The target is a protein from Drosophila melanogaster, or possibly one domain of it.

Target sequence: MAPKFNNSADVLTLNIVDLRKIVPPAEIECLEQKKRNEEELKAEREDIHVKLNKTLQRLIRVDDQLEVDRISDQEYRYLESLRRRMSLRHQLLAERLVRVGSRLARAKFELSKLETAIYENLLNRGLI

Starting binder, a nanobody numbered sequentially along its chain: EVQLVESGGGLVQAGGSLRLSCVASGIDISKVGMAWYRQPPGNERDWVATIAGRNTKYADSVKGRFTVSRDNAKNTLYLQMNSLEPEDTATYYCWDNKSRIWGQGTLVTVSS

Backbone model:
Amino acid sequence: MAPKFNNSADVLTLNIVDLRKIVPPAEIECLEQKKRNEEELKAEREDIHVKLNKTLQRLIRVDDQLEVDRISDQEYRYLESLRRRMSLRHQLLAERLVRVGSRLARAKFELSKLETAIYENLLNRGLI
Amino acid sequence: EVQLVESGGGLVQAGGSLRLSCVASGIDISKVGMAWYRQPPGNERDWVATIAGRNTKYADSVKGRFTVSRDNAKNTLYLQMNSLEPEDTATYYCWDNKSRIWGQGTLVTVSS
Repeated sequence: MAPKFNNSADVLTLNIVDLRKIVPPAEIECLEQKKRNEEELKAEREDIHVKLNKTLQRLIRVDDQLEVDRISDQEYRYLESLRRRMSLRHQLLAERLVRVGSRLARAKFELSKLETAIYENLLNRGLI
Repeated sequence: EVQLVESGGGLVQAGGSLRLSCVASGIDISKVGMAWYRQPPGNERDWVATIAGRNTKYADSVKGRFTVSRDNAKNTLYLQMNSLEPEDTATYYCWDNKSRIWGQGTLVTVSS
């Protein structure tokens, strides 16, 4: 569906014609809502990536510290506790990243579907 | 400039195995979190596996079948894929968590 109509979506995106003049206001509002939803999901994905990077950097540092030959039993227990907490945070962020990715895929599909419907309607009416 | 180049994809029968490689330049992969993602046809990229330090994590769908590893001397990330299933068909991407750089991808097709 989306690849079949990528050119039609590009025309609507690149067309200098004011869509508000030839597309019903309700469809314009729906289009804008779907675009906002996609952008919100992209922003959430970016936020997750930032948090994940921080968590993985901490895990790397803890691993380096655990590889020191002569760490005390107290230091070892502290570092292992920290590693477990950071590993759990990593898992939660990775799971959240998967869910946001799935939602983003659906958001992209729904936007493409609406754009195609609008493009086909305009073609049928001779407006483009 | 960070660059990631995946290889090792191809056509394989269900139940088969493949080993993917990702050669990195411009970054020391032992100092960052590295991951594999895959993009099934017509879908977004899904997370597959991560390695950071000696920590590895896997998506539930690949646990026990896939193993992520790295060779620090070659600055290369690997994904050993065993017991492949048709739903594993995807373009597989190497990802550097720090720079947020993707590789070009390598296509894996699993036929039934």

All structures here are modelled, and every effect on binding is a prediction drawn from them rather than a measurement.

The first step mutates Lys57 to Ser in the binder's CDR2, and this variant is predicted to bind more tightly than the starting design. The lysine hydrogen-bonds to the target's Ser87 and lies against His90, whereas serine only grazes His90. The contacts do not explain the gain, but the variant becomes the working design.

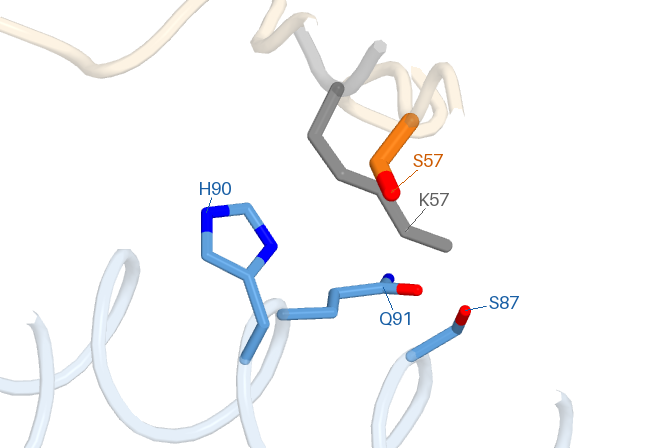
Lys57 to Ser beside the target's Ser87, His90 and Gln91, with the old side chain gray, the new one orange and target residues blue. Dashes in these pictures mark polar contacts in a single prediction; some don't hold up in repeat predictions, and the text doesn't count them.

Mutating Asn55 to Gln, also in CDR2, brings a predicted loss of affinity. Asparagine rests on the target's Leu59 and hydrogen-bonds to Ser87. Glutamine keeps that bond and adds one to Arg83, but leaves Leu59, while the binder's Thr50 loses its hydrogen bond to the target's His90. The longer side chain may disturb the loop's fit, and Asn55 stays.

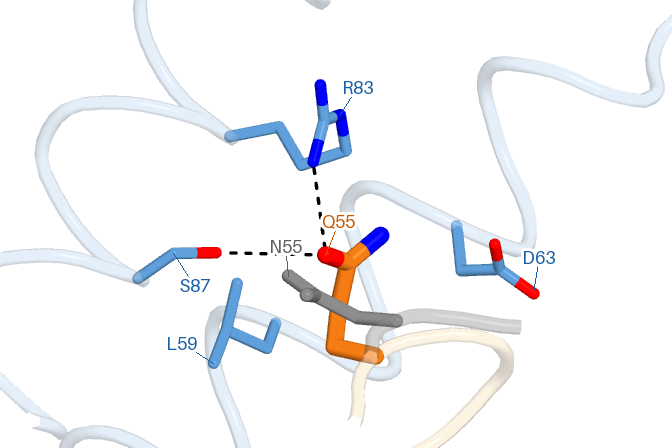
Asn55 to Gln among the target's Leu59, Asp63, Arg83 and Ser87.

With Gly53 to Arg in CDR2, predicted affinity stays about where it was. Glycine scarcely reaches the target's Ile60 and Asp63, while arginine lies along Asp63 and forms a salt bridge with Asp64. However, the binder shifts and its Arg54 loses a backbone hydrogen bond to Asp63, which may cancel the benefit. The working design is unchanged.

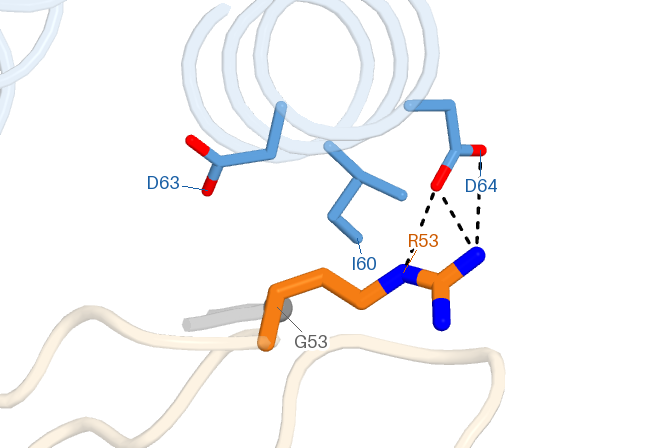
Gly53 to Arg near the target's Ile60, Asp63 and Asp64.

The Gly53 to Asp variant is expected to associate far less readily than the working design. No reliable binding arrangement emerges, and the mutation is dropped. A plausible cause is repulsion, since it puts a carboxylate near the target's Asp63 and Asp64.

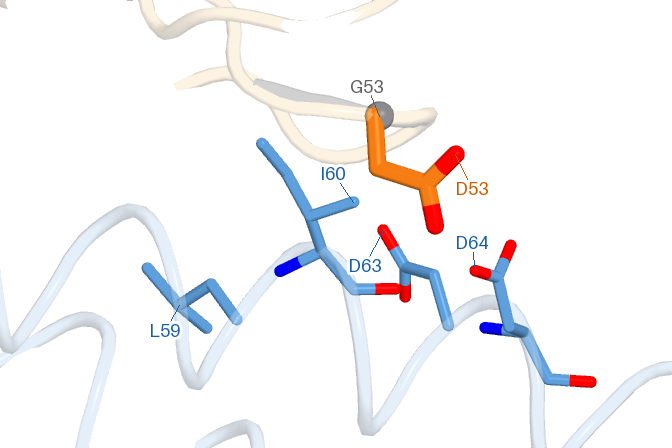
Gly53 to Asp, laid onto the earlier pose, with the target's Ile60, Asp63 and Asp64.

Taken alone, Asn55 to Glu is predicted to leave the binder holding the target far less tightly. The variant has no dependable placement and is discarded. Glutamate has the length of the glutamine already tried, and its charge may also conflict with the target's Asp63, despite the nearby Arg83.

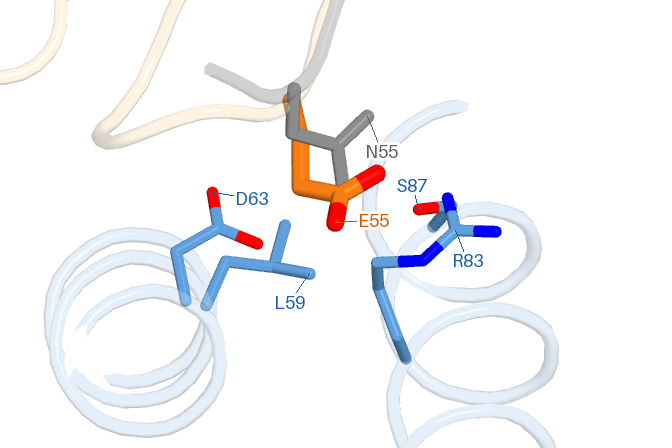
Asn55 to Glu, laid onto the earlier pose, with the target's Leu59, Asp63, Arg83 and Ser87.

Arg54 to Val, in CDR2, carries a large predicted loss of affinity. Arginine forms a salt bridge with the target's Glu67 and a backbone hydrogen bond to Asp63, whereas the valine variant cannot be placed with confidence. A short, uncharged side chain probably cannot serve this acidic patch, and Arg54 is retained.

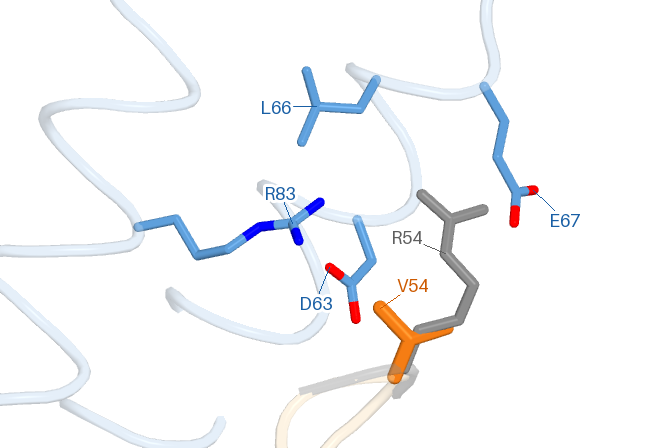
Arg54 to Val near the target's Asp63, Leu66, Glu67 and Arg83.

With Asn55 to Ser and Ser57 to Phe together, predicted affinity rises. Ser55 gives up the asparagine's hydrogen bond and only brushes the target, but Phe57 spreads across the target's Leu59, Ser87 and His90. The binder's framework Glu44 also gains salt bridges to the target's Arg45 and Lys108. The ring may fill space that the smaller Ser55 leaves open, though this step cannot separate their contributions. Both mutations enter the working design.

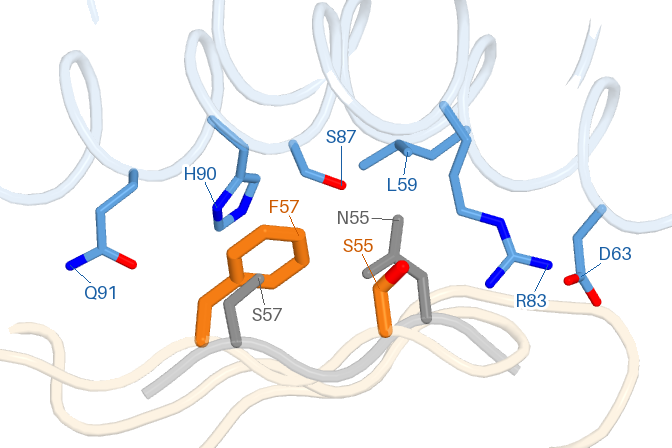
Asn55 to Ser and Ser57 to Phe with the target's Leu59, Arg83, Ser87 and His90.

The Thr50 to Leu variant, altered in CDR2, is predicted to associate far less readily. Threonine fits against the target's Leu56 and His90, and with leucine no convincing complex forms. The space may be too tight for the larger side chain, so Thr50 remains.

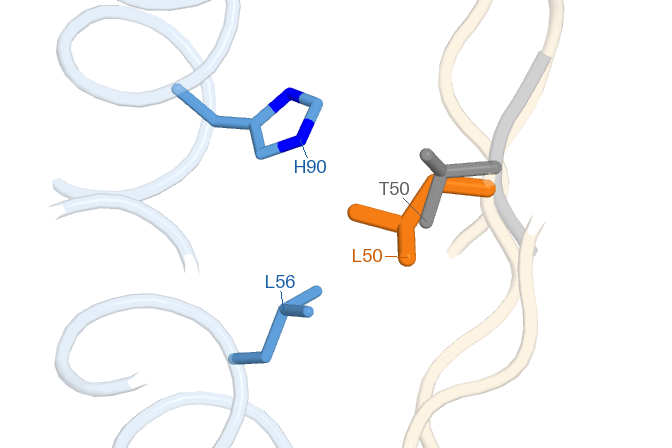
Thr50 to Leu beside the target's Leu56 and His90.

On its own, the Phe57 to Leu variant is expected to bind about as tightly as the working design. Leucine covers the same target residues, Leu59, Ser87 and His90, although the binder shifts, trading its Glu44 salt bridges for contacts with the target's Val98 and Ile60. Hydrophobic bulk seems to matter more here than aromaticity. Phe57 is kept.

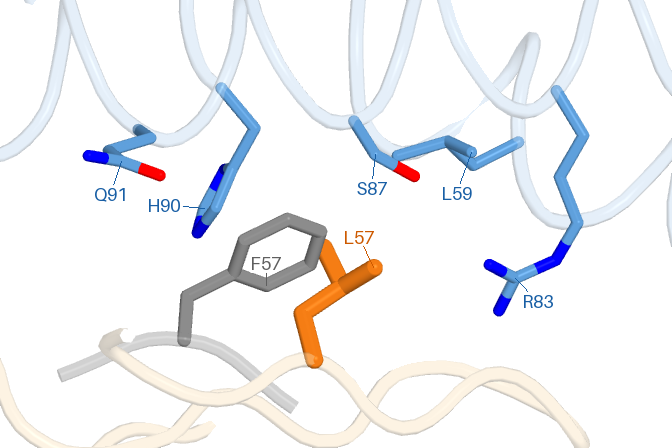
Phe57 to Leu with the target's Leu59, Ser87 and His90.

Trp95 to Ser, in CDR3, brings a drop in modelled affinity. Tryptophan leans on the target's Leu56, while serine makes no lasting contact. Elsewhere, the binder's Arg54 and Asp60 lose their links to the target's Glu67 and Glu95, respectively. The large ring may help seat the whole binder, and it stays.

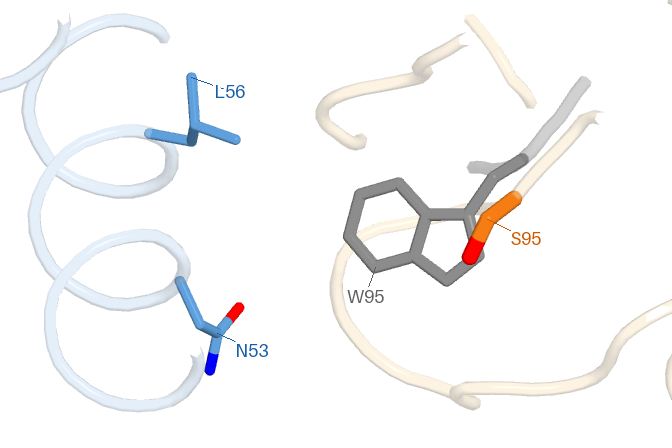
Trp95 to Ser near the target's Asn53 and Leu56.

With Tyr58 to Trp in CDR2, computed affinity is essentially unchanged. Tyr58 engages the target's Gln91 through a backbone hydrogen bond, and tryptophan makes only a glancing contact there. Neither ring appears to contribute much, and the mutation is not adopted.

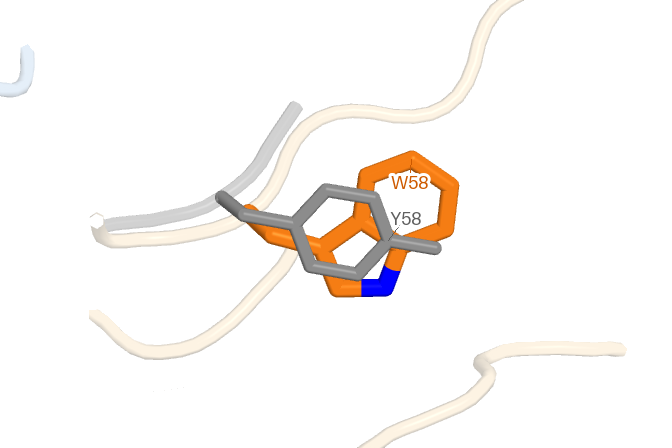
Tyr58 to Trp, with no target residue close enough to be drawn.

The Phe57 to Asn variant is expected to associate far less readily. Asparagine hydrogen-bonds to the target's Ser87 and His90 but abandons Leu59, and the binder's Asp60 parts from the target's Glu95. Polar bonds apparently cannot replace the nonpolar cover that phenylalanine or leucine provides, so Phe57 stands.

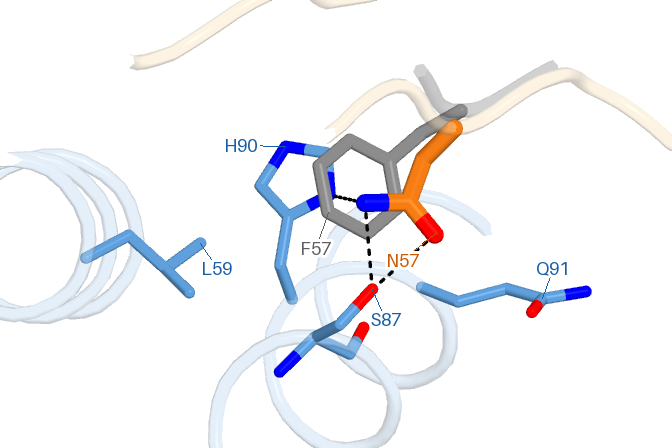
Phe57 to Asn with the target's Leu59, Ser87, His90 and Gln91.

The variant combining Arg54 to Lys and Phe57 to Leu is predicted to bind less tightly than the working design. Lysine preserves the salt bridge to the target's Glu67 and adds contact with Asp63, but Leu57 now misses the target's Leu59, and the binder's Thr50 comes away from Leu56. Since Phe57 to Leu alone is about neutral, the lysine or the combination is the likely cause. Neither mutation is kept.

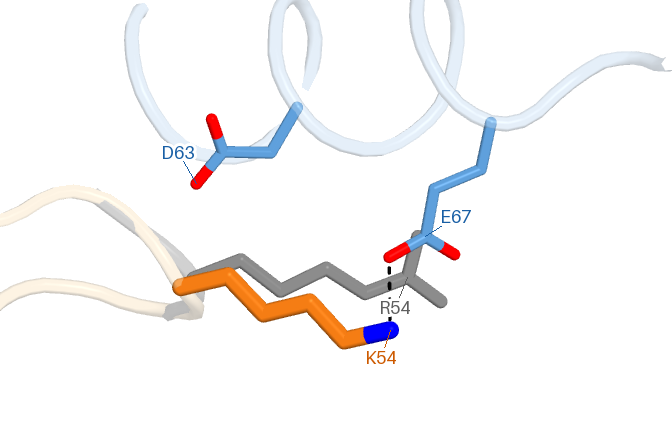
Arg54 to Lys beside the target's Asp63 and Glu67, with the old binder laid onto the new pose.

Gly33 to Ala, in CDR1, is predicted to make little difference to affinity. Glycine hardly meets the target's Leu56 and Ile60, and the added methyl group settles on Leu56. It fits but seems too small to matter, and the working design keeps Gly33.

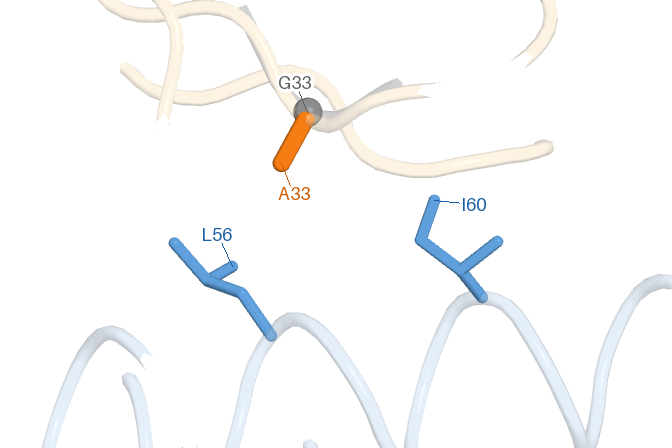
Gly33 to Ala near the target's Leu56 and Ile60.

With Gly53 to Arg, now alongside Ser55 and Phe57, predicted affinity rises. Where glycine only skims the target's Asp63, arginine lies against Asp63 and Asp64 and forms salt bridges with Asp64 and Glu67. The binder's Arg54 releases Glu67 and rests on Asp63. The same mutation is neutral earlier, which suggests that its value depends on how neighbouring residues position the loop. Arg53 joins the working design.

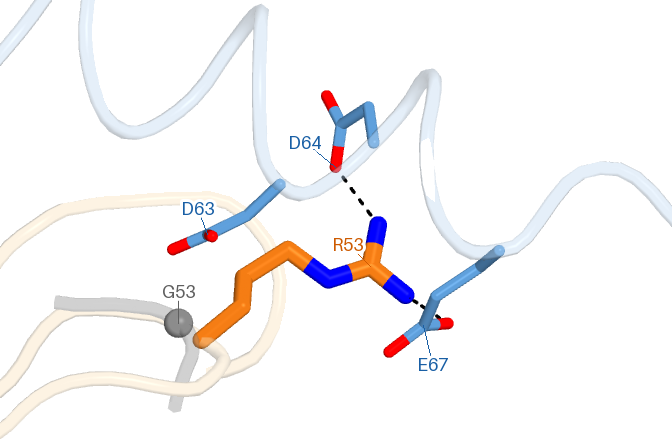
Gly53 to Arg with the target's Asp63, Asp64 and Glu67.

The Thr50 to Ile variant is modelled as associating far less readily, with no trustworthy pose. Threonine touches the target's Leu56 and hydrogen-bonds to His90. Isoleucine shares its branching but, like leucine, is larger and lacks the hydroxyl, so size, polarity or both may be responsible. Thr50 is retained.

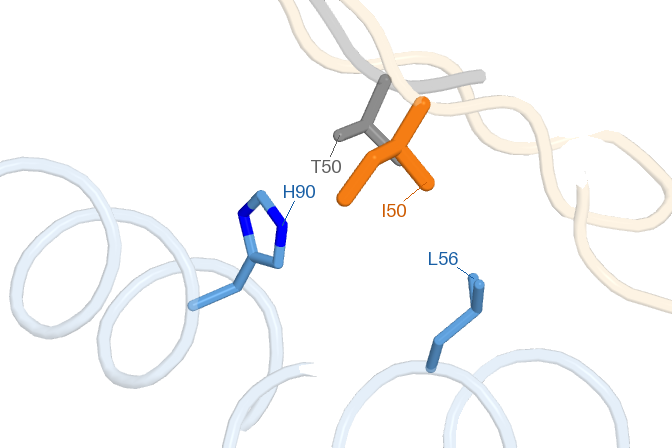
Thr50 to Ile beside the target's Leu56 and His90.

By itself, the Tyr58 to Asn variant is predicted to bind about as tightly as the working design. The backbone hydrogen bond to the target's Gln91 survives without the ring, again suggesting that this side chain matters little. The mutation is not carried forward.

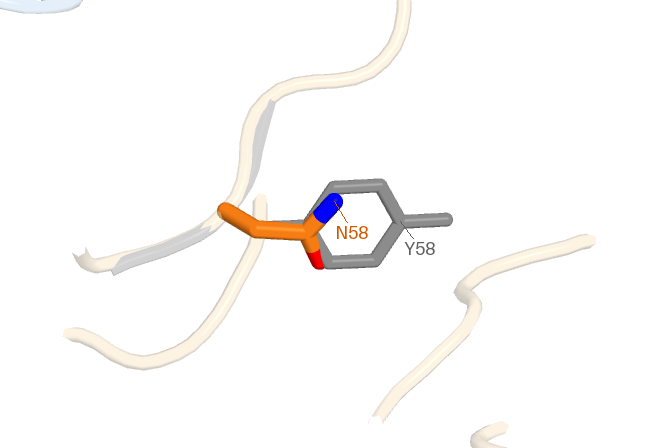
Tyr58 to Asn, with no target residue near enough to be drawn.

Phe57 to Thr signals a large predicted loss of affinity. Threonine leaves the target's Leu59 and Ser87 and only just reaches His90, while the binder's Glu44 slips off the target's Gly101, Ala105 and Lys108. Threonine is probably too small to cover the patch, and Phe57 stays.

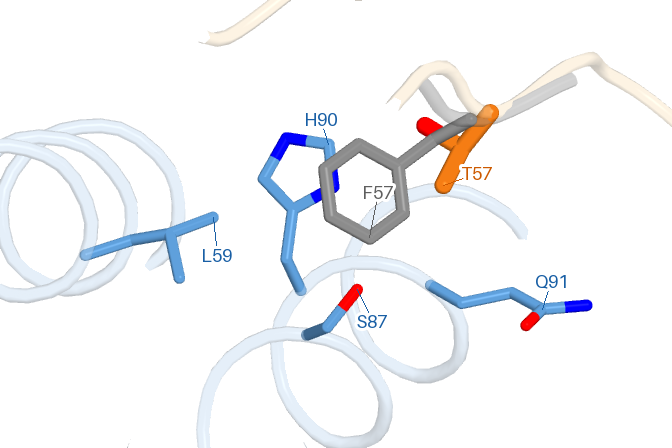
Phe57 to Thr with the target's Leu59, Ser87, His90 and Gln91.

With Gly33 to Arg and Arg53 to Glu together, predicted affinity falls steeply, and no credible complex is found. Arg33 may crowd the target's Leu56 and Ile60, while Glu53 puts a negative charge where arginine pairs with the target's Asp64 and Glu67. Either could be responsible, and both are rejected.

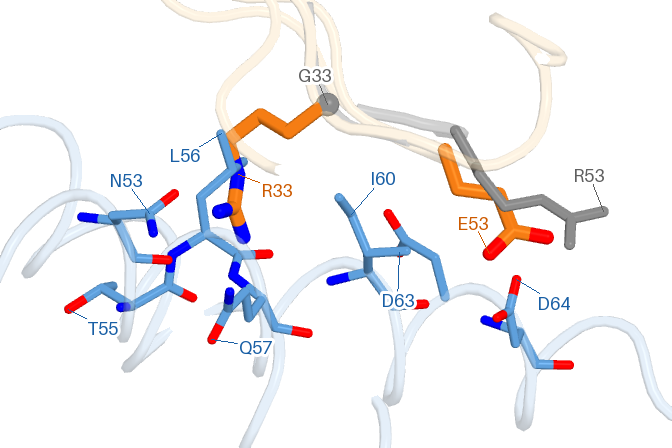
Gly33 to Arg and Arg53 to Glu, laid onto the earlier pose, with the target's Leu56, Ile60, Asp63 and Asp64.

The best design overall carries Gly53 to Arg, Asn55 to Ser and Lys57 to Phe. It has a confidently modelled interface and is predicted to bind far better than the starting nanobody.

Final sequence: EVQLVESGGGLVQAGGSLRLSCVASGIDISKVGMAWYRQPPGNERDWVATIARRSTFYADSVKGRFTVSRDNAKNTLYLQMNSLEPEDTATYYCWDNKSRIWGQGTLVTVSS

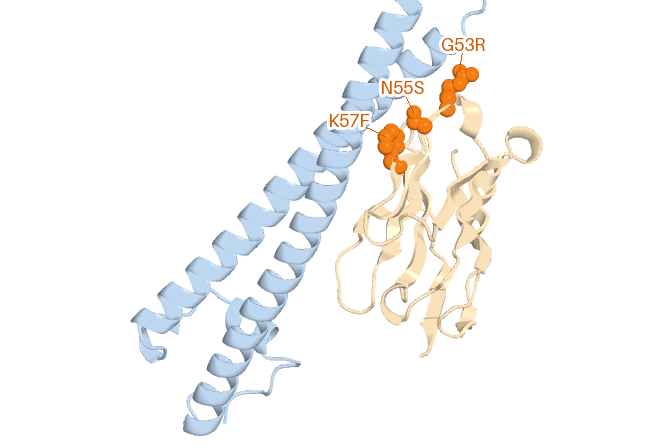
The final complex, with the target pale blue, the binder pale orange and the side chains that differ from the start as orange spheres.

The predictions favor a binder whose CDR2 matches both the charged and the nonpolar parts of this helical surface. Arginines at binder positions 53 and 54 suit the target's acidic Asp63, Asp64, Glu67 and Glu80. Position 57 favors phenylalanine, or comparably leucine, over the target's Leu59, Ser87 and His90, accompanied by a small Ser55 that hydrogen-bonds to the target's Arg83. Position 50 favors the compact, polar threonine against the target's Leu56 and His90, and position 95 favors tryptophan, which finally rests on the target's His49.

The binder's framework extends the interface, though no step mutates it. Its Tyr37 and Trp47 cover the target's Ala94, Leu97 and Val98, and its Glu44 pairs with the target's Arg45 and Lys108. Binder position 58 tolerates varied side chains, and position 33 accepts glycine or alanine.

The predictions argue against acidic residues at binder positions 53 and 55, longer side chains at 55, replacing Arg54, larger aliphatic residues at 50, serine at 95, and small polar residues at 57 once Ser55 is present. Added hydrogen bonds alone do not ensure a predicted gain, and a mutation that is neutral in one design can be favored after its neighbours change.